# Fitting a minibinder to a Gardnerella recombinase

A phenylalanine stands out on one helix of the target, a recombinase family protein from Gardnerella, at a site otherwise rich in polar and charged side chains. The binder is a 63-residue minibinder that meets this site with two helices. None of these binders has been made or assayed, so all structures and binding effects are predictions.

Target sequence, possibly a single domain: MAHIPYGYRIVDGKAVIDEKEAQKVRELFRKFLEFGTISETARAVNIDKTHSVISNILKNKTYLGTSLYPSLLDEETFYKVQQLRANNFRKNLVQQS

Starting binder: SKKEILEELLEIVEILRQFLDEIEEIVEEIVEENGINPKPPDKMMDMMFYMLDIIEDELEEAL

Here is the predicted structure of the unmutated complex.
Amino acid sequence: MAHIPYGYRIVDGKAVIDEKEAQKVRELFRKFLEFGTISETARAVNIDKTHSVISNILKNKTYLGTSLYPSLLDEETFYKVQQLRANNFRKNLVQQS
Amino acid sequence: SKKEILEELLEIVEILRQFLDEIEEIVEEIVEENGINPKPPDKMMDMMFYMLDIIEDELEEAL
């Protein structure tokens, strides 16, 4: 895997938390719970990432911690975001019908 | 092979993500340049990316 998730950097062959980027990740999750859309969240966090990149960040379980990557986000916050994304999807489908 | 087909489908999903990102950027540029006060398609964009996320996860599970 040639891609390092946003929020981490490599030091001496080990993945460590990049505190500046990690704060952006935590802010993305927190602001998404507040605003409920990726576009509003991206503007509020002032992050220069595409919708696709932000979507991938919000779904990425790596932030809970793996054998290679230290945890930078708690489970409660992570799964609240997943729940909100699923609920928003269902609400939007009903409104389209 | 089945694995090769699934990997090709994942590449197609990635291309679709890039296409959606480009459309969103173009719409944002038009809005900004013209001073339009549009209703942004935020909910529709979120829906489309969420659907791609689900498809991607299912393809990865099938590998």
């Amino acid at each position: 895997m040639a891609h390092i998730p946003y929020g981490y950097r490599i030091v001496d062959g080990k993945a460590v938390i990049d505190e500046k980027e990690a704060q952006k990740v935590r802010e993305l999750f927190r602001k998404f719970l507040e605003f409920g859309t990726i576009s509003e969240t991206a503007r509020a966090v002032n992050i220069d990432k595409t919708h696709s990149v932000i979507s991938n960040i919000l779904k990425n379980k790596t932030y809970l911690g793996t054998s290679l990557y230290p945890s930078l986000l708690d489970e409660e916050t992570f799964y609240k975001v997943q729940q909100l994304r699923a609920n928003n999807f269902r609400k939007n489908l009903v409104q389209q019908s | 092979s089945k694995k090769e087909i699934l990997e090709e489908l994942l590449e197609i999903v990635e291309i679709l993500r890039q296409f959606l990102d480009e459309i969103e950027e173009i719409v944002e540029e038009i809005v900004e340049e013209n001073g339009i006060n549009p209703k942004p398609p935020d909910k529709m964009m979120d829906m489309m990316f969420y659907m791609l996320d689900i498809i991607e996860d299912e393809l990865e599970e099938a590998l």

Each trial mutates the baseline, the best design so far, and is compared with it.

## The patches around the target's Ser52 and Phe89

Trial 1. The binder's Asp21 hydrogen-bonds to the target's Thr50 and the backbone of His51 and Ser52. What does D21H do?

Result: Predicted affinity decreases, and the binding mode becomes uncertain. A small carboxylate probably suits these backbone amides better than a ring does.

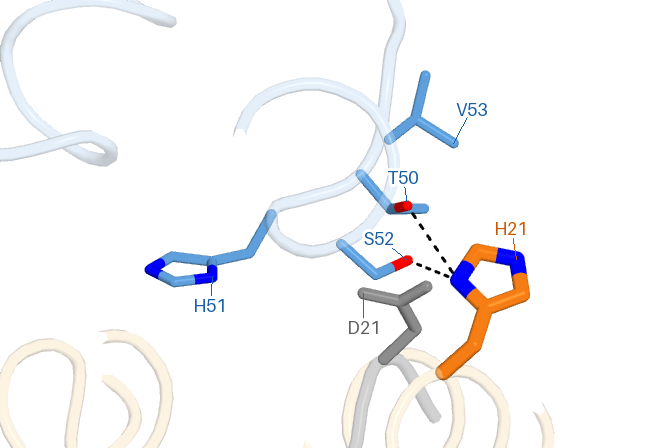
D21H beside the target's Thr50, His51 and Ser52, with the old side chain gray, the new one orange and target residues blue. The close-ups each come from a single predicted structure, whose polar contacts are dashed; a bond that most other predictions lack is treated as absent in the text.

Trial 2. The binder's Met47 rests on the target's Phe89, Asn92 and Leu93, Phe49 on His51 and Ser52, and Met51 on Phe89. How do M47F, F49H and M51G fare together?

Result: The predicted effect is negative, with no reliable placement. Losing both methionines may spoil the nonpolar cover over Phe89.

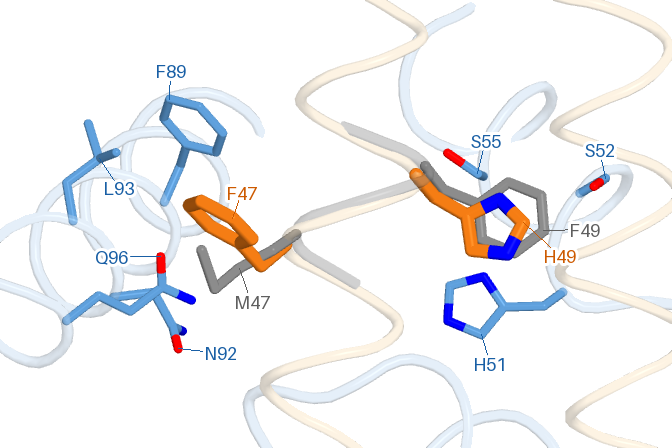
M47F and F49H near the target's His51, Ser52, Phe89 and Leu93.

Trial 3. The binder's Asp46 hydrogen-bonds to the target's His51 and Ile38 backbone. What if D46Y joins D21T and M51F, at the Thr50 and Phe89 contacts?

Result: The set is predicted to be deleterious, and docking is uncertain. Removing both backbone-binding aspartates is a plausible cause.

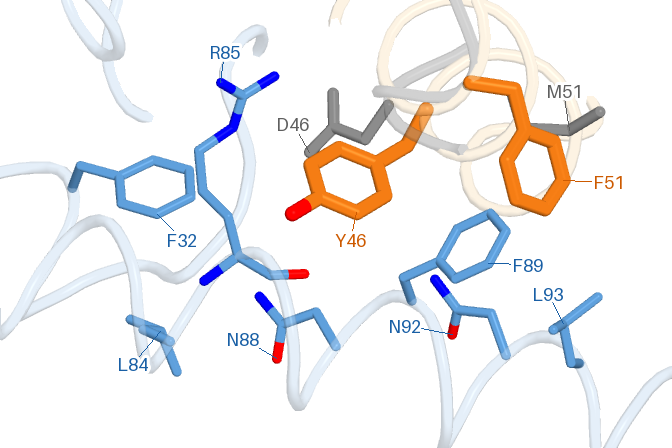
D46Y and M51F overlaid on the baseline pose, near the target's Phe32, Arg85 and Phe89.

## Helix 1 and nearby positions

Trial 4. The binder's Arg17 lies near a like charge, the target's Lys59. Does R17K matter?

Result: Predicted affinity increases greatly, and R17K enters the baseline. Lys17 remains near Lys59 but hydrogen-bonds to the target's Asn56, perhaps because its smaller tip fits better. The gain comes despite lost hydrogen bonds from the binder's Glu24 to Ser39 and Asp46 to His51.

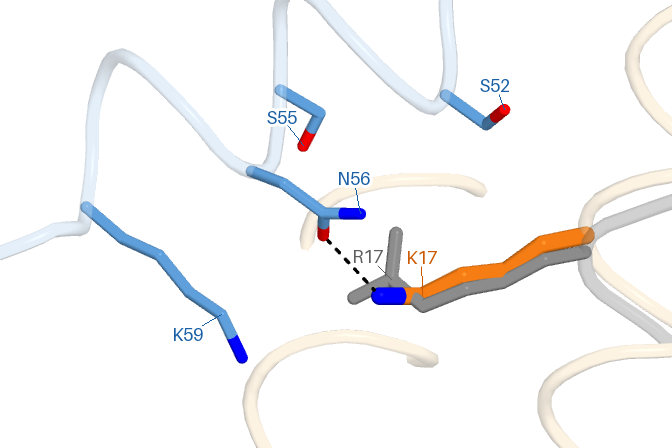
R17K beside the target's Asn56 and Lys59.

Trial 5. The binder's Glu28 forms a salt bridge with the target's Arg43, Met48 has no lasting contact, and Phe49 lies on His51 and Ser52. What follows from E28Y, M48L and F49H?

Result: The combination is predicted to be beneficial, and all three are kept. Tyr28 packs against and hydrogen-bonds to the target's Ser39, His49 extends its contacts to Ile38 and Ser55, and Leu48 stays off the interface. The binder's Glu24 regains Ser39, while Asp21 loses its bond to the His51 backbone. Polar rings may suit this serine-rich surface, but F49H was also in trial 2, and no mutation can take sole credit.

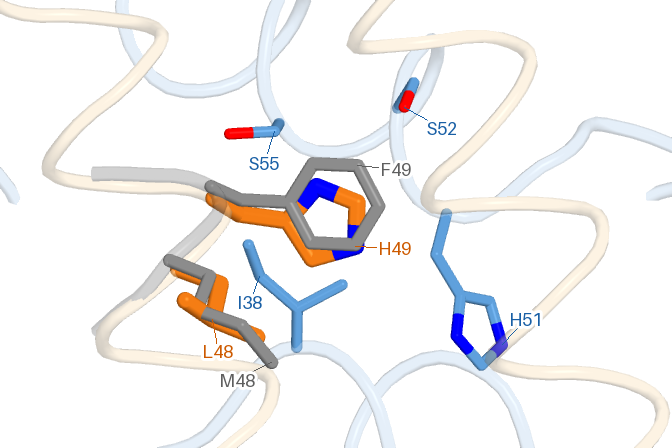
F49H and M48L, with the target's Ile38, His51, Ser52 and Ser55.

Trial 6. The binder's Leu6 makes no lasting contact with the target. What about L6I?

Result: The predicted effect is strongly negative. Ile6 also stays clear of the target, and the binder's Lys17 gains packing on Ser52, so the contacts do not explain the drop.

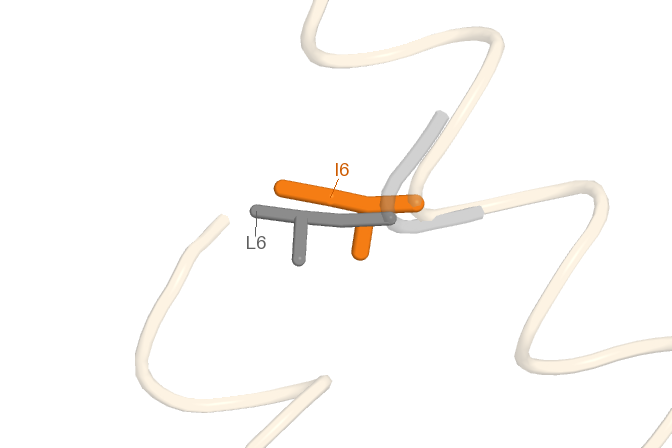
L6I, with no target residue close enough to draw.

Trial 7. The binder's Glu24 hydrogen-bonds to the target's Ser39 and His51, Tyr28 bonds to Ser39, and Glu56 pairs with Lys59. How do E24V, Y28W and E56D compare?

Result: Predicted affinity decreases sharply, leaving no dependable pose. Valine cannot make side-chain hydrogen bonds, tryptophan lacks the hydroxyl, and aspartate has less reach, any of which could contribute.

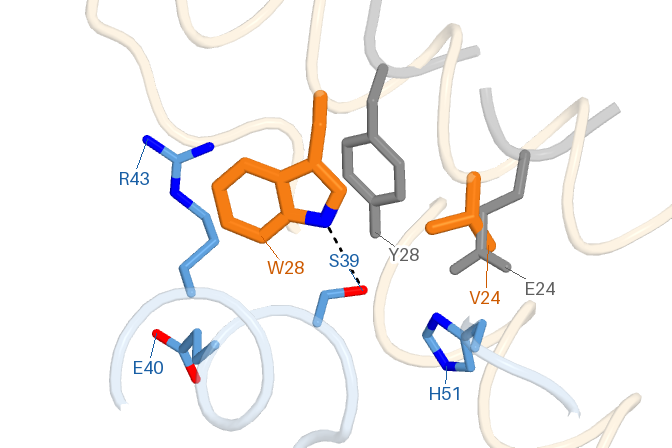
Y28W and E24V near the target's Ser39, Arg43 and His51.

## Helix 2 along the target's Arg43, Lys59 and Arg85

Trial 8. The binder's Asp42 pairs with the target's Arg43, and Lys43 grazes Thr37, Asn92 and Gln95. Binder Asp53 hydrogen-bonds to Ser55, lies against Lys59 and pairs with Arg85. What do D42Q, K43Q and D53W bring?

Result: They are predicted to be highly deleterious, and the binder finds no clear position. Both arginines lose an acidic partner, which probably matters.

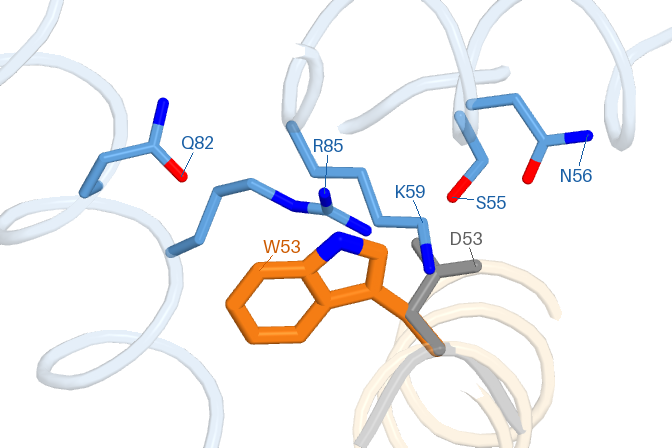
D53W overlaid on the baseline pose, near the target's Ser55, Lys59 and Arg85.

Trial 9. What happens with E24Q, D42E and D53H, at the binder's contacts with the target's His51, Arg43 and Arg85, respectively?

Result: A large negative effect is predicted, with an unresolved binding mode. Position 42 stays acidic, but the other two lose their charge, which may weaken attraction to this basic site.

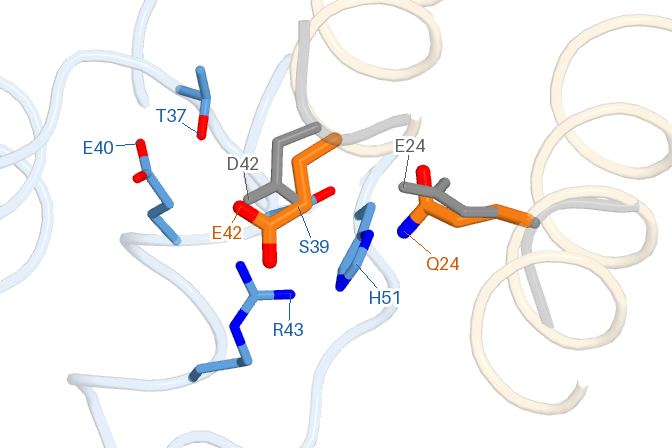
D42E and E24Q overlaid on the baseline pose, near the target's Ser39, Arg43 and His51.

Trial 10. The binder's Tyr50 lies across the target's Arg85, Ala86 and Phe89. How does Y50P fare with E24K and D53L, which replace the acids facing His51 and Arg85?

Result: Predicted affinity decreases steeply, and no trustworthy complex emerges. Besides the lost acids, proline is likely to disrupt helix 2.

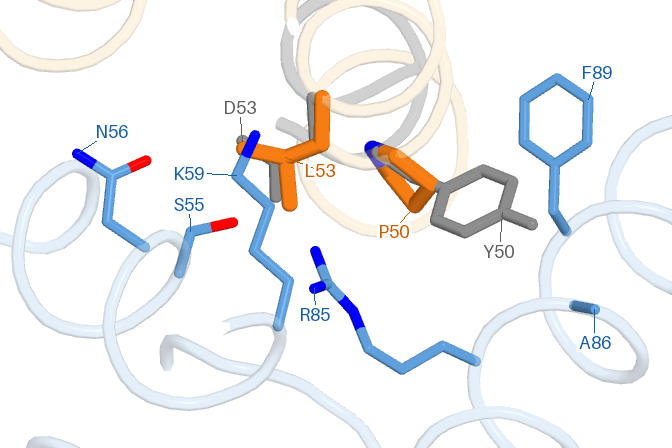
D53L and Y50P overlaid on the baseline pose, near the target's Lys59, Arg85 and Phe89.

Trial 11. The binder's Asp57 forms a salt bridge with the target's Lys59. What if D57K accompanies K43H, at the light Asn92 contact, and Y50D, over Phe89?

Result: The predicted effect is heavily negative, and placement is unreliable. Lys57 would face a like charge, and aspartate would cover Phe89 poorly.

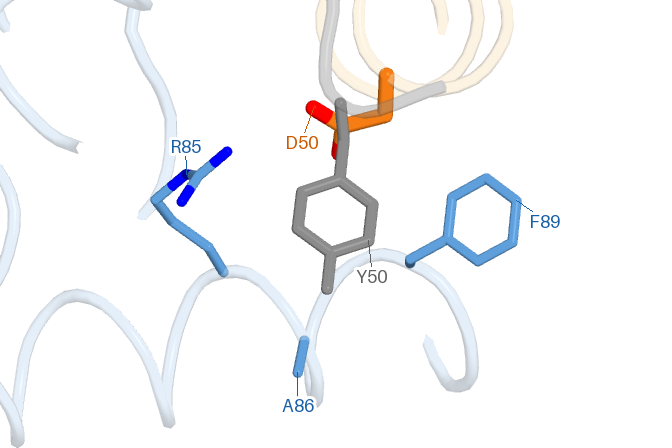
Y50D beside the target's Arg85, Ala86 and Phe89.

Trial 12. The binder's Asp21 bonds to the target's Thr50 and Ser52, His49 nestles against Ile38, His51, Ser52 and Ser55, and Asp53 pairs with Arg85. What comes of D21T, H49T and D53E?

Result: This set is predicted to be very deleterious, with no settled pose. Keeping the charge at 53 is not enough here, though the two threonines could account for the loss.

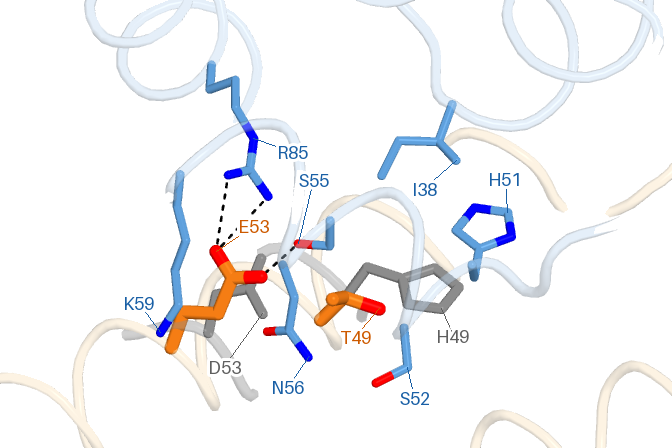
D53E and H49T near the target's His51, Ser55, Lys59 and Arg85.

Trial 13. The binder's Lys39 pairs with the target's Glu40, Lys43 brushes Asn92, and Tyr50 covers Phe89. What is the effect of K39F, K43S and Y50F?

Result: Predicted affinity decreases greatly, and the docking is doubtful. The lost salt bridge or the missing tyrosine hydroxyl might be responsible.

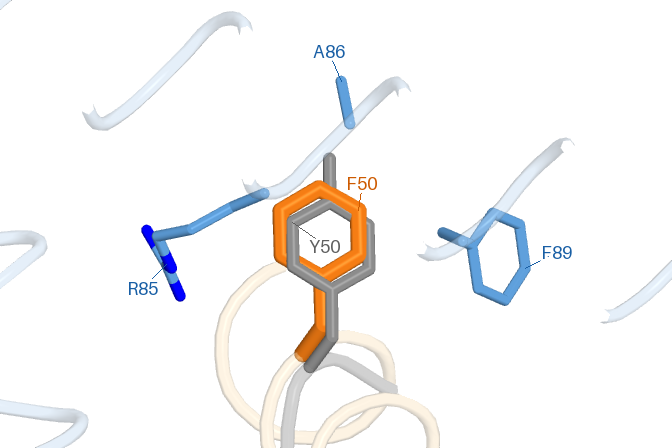
Y50F with the target's Arg85, Ala86 and Phe89.

Trial 14. The binder's Lys17 bonds to the target's Asn56 and Ser52, and Asp57 pairs with Lys59. How do K17Y and D57H fare alongside Y50F, over Phe89?

Result: The predicted effect is strongly negative, again without a clear pose. Y50F is shared with trial 13, but both sets also remove a salt bridge, so its own cost is unknown.

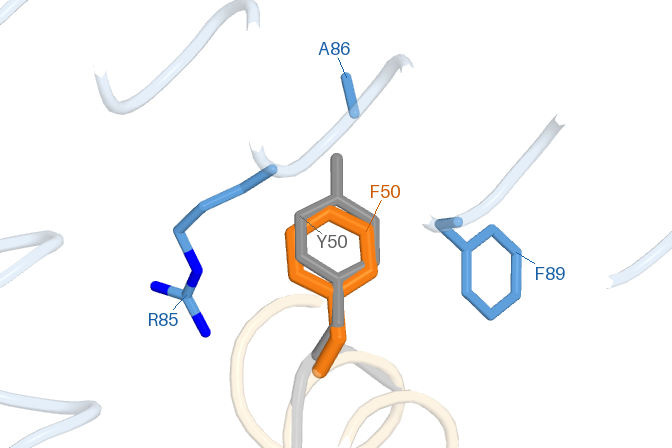
Y50F overlaid on the baseline pose, beside the target's Arg85, Ala86 and Phe89.

Trial 15. What do K39Q, K43Y and Y50I do at the binder's contacts with the target's Glu40, Asn92 and Phe89?

Result: A large decrease in affinity is predicted. Gln39 only grazes Glu40, and Ile50 touches Arg85 and Phe89 but misses Ala86. Tyr43 gains packing on Thr37 and a backbone hydrogen bond to Asn92, and the binder's Ile54 reaches Phe89. These gains apparently cannot offset the losses, which include Glu24's bond to the target's Ser39.

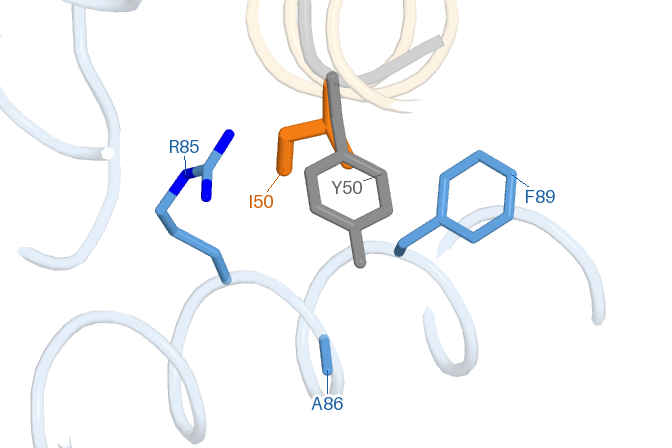
Y50I against the target's Arg85, Ala86 and Phe89.

## Around the target's Ser39 and Lys59

Trial 16. The binder's Lys3 and Pro40 have no lasting target contacts, and Met45 only skims the target's Ser39. What about K3R, P40K and M45F?

Result: Predicted affinity increases, and all three join the baseline. Arg3 and Lys40 remain off the interface, Phe45 still skims Ser39, and the binder's Glu24 loses its bond to that serine. The contacts do not explain the gain, which might arise within the binder's fold.

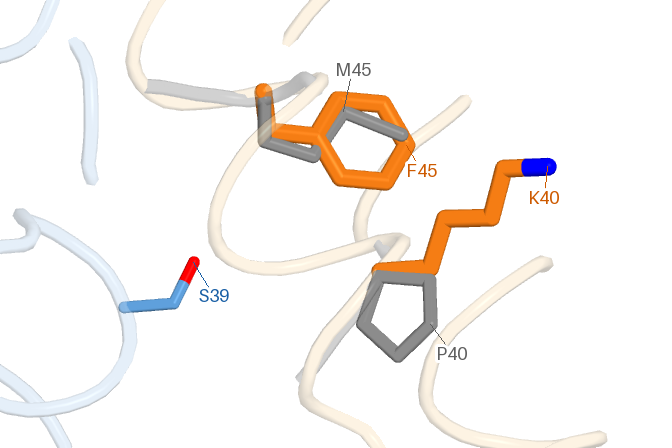
M45F and P40K near the target's Ser39.

Trial 17. The binder's Glu24 packs on and hydrogen-bonds to the target's His51. What does E24Q do alone?

Result: It is predicted to be deleterious. Gln24 still packs on His51 but bonds to the target's Ser39 instead. This suggests that the charge or the His51 bond matters, consistent with the earlier replacements here.

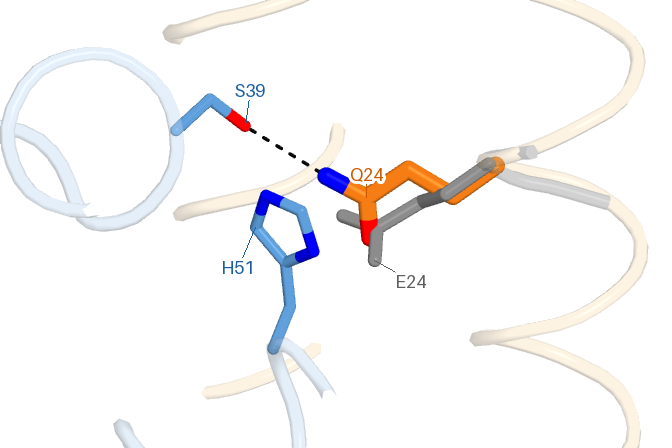
E24Q with the target's Ser39 and His51.

Trial 18. The binder's Phe45 skims the target's Ser39, Asp53 engages Ser55, Lys59 and Arg85, and Glu56 pairs with Lys59. How do F45Y, D53L and E56Q fare?

Result: The predicted effect is strongly negative. Leu53 keeps only its packing on Lys59, Tyr45 and Gln56 make no lasting contact, and the binder's Met47 slips off Leu93. The lost salt bridges are the likeliest cause.

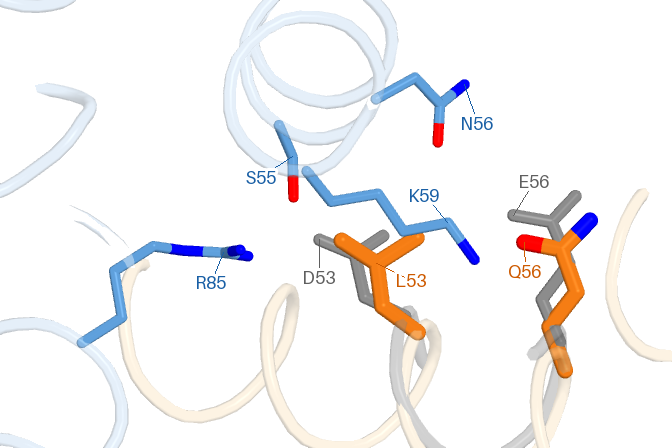
D53L and E56Q near the target's Ser55, Lys59 and Arg85.

## What this target wants

The best design comes from trial 16 and carries K3R, R17K, E28Y, P40K, M45F, M48L and F49H. Its interface is confidently modelled, and its predicted affinity is far above that of the start.

Final binder: SKREILEELLEIVEILKQFLDEIEEIVYEIVEENGINPKKPDKMFDMLHYMLDIIEDELEEAL

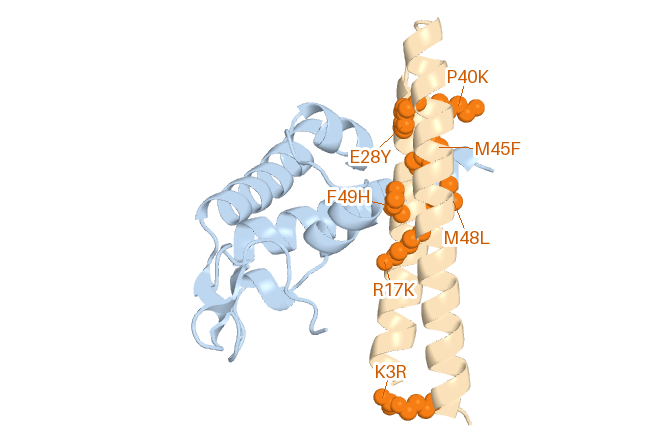
The final complex, with the target pale blue, the binder pale orange and mutated side chains as orange spheres.

The predictions favor a nonpolar cover for the target's Phe89, supplied by the binder's Met47, Tyr50 and Met51. Around it they favor binder acids: Asp21 at the target's Thr50 and Ser52, Glu24 at His51, Asp42 at Arg43, Asp46 at the Ile38 backbone, Asp53 at Ser55 and Arg85, and Glu56 and Asp57 at Lys59. They also favor lysine at binder position 17, reaching the target's Asn56, and polar rings at 28 and 49, against Ser39 and His51.

Only the preferences for Lys17, Asp21, Glu24 and the noncontacting Leu6 rest on single mutations, and the rest are inferred from combinations and contacts. The predictions argue against neutralizing or reversing the interface acids, replacing Tyr50, or assuming that a conservative mutation away from the target is harmless.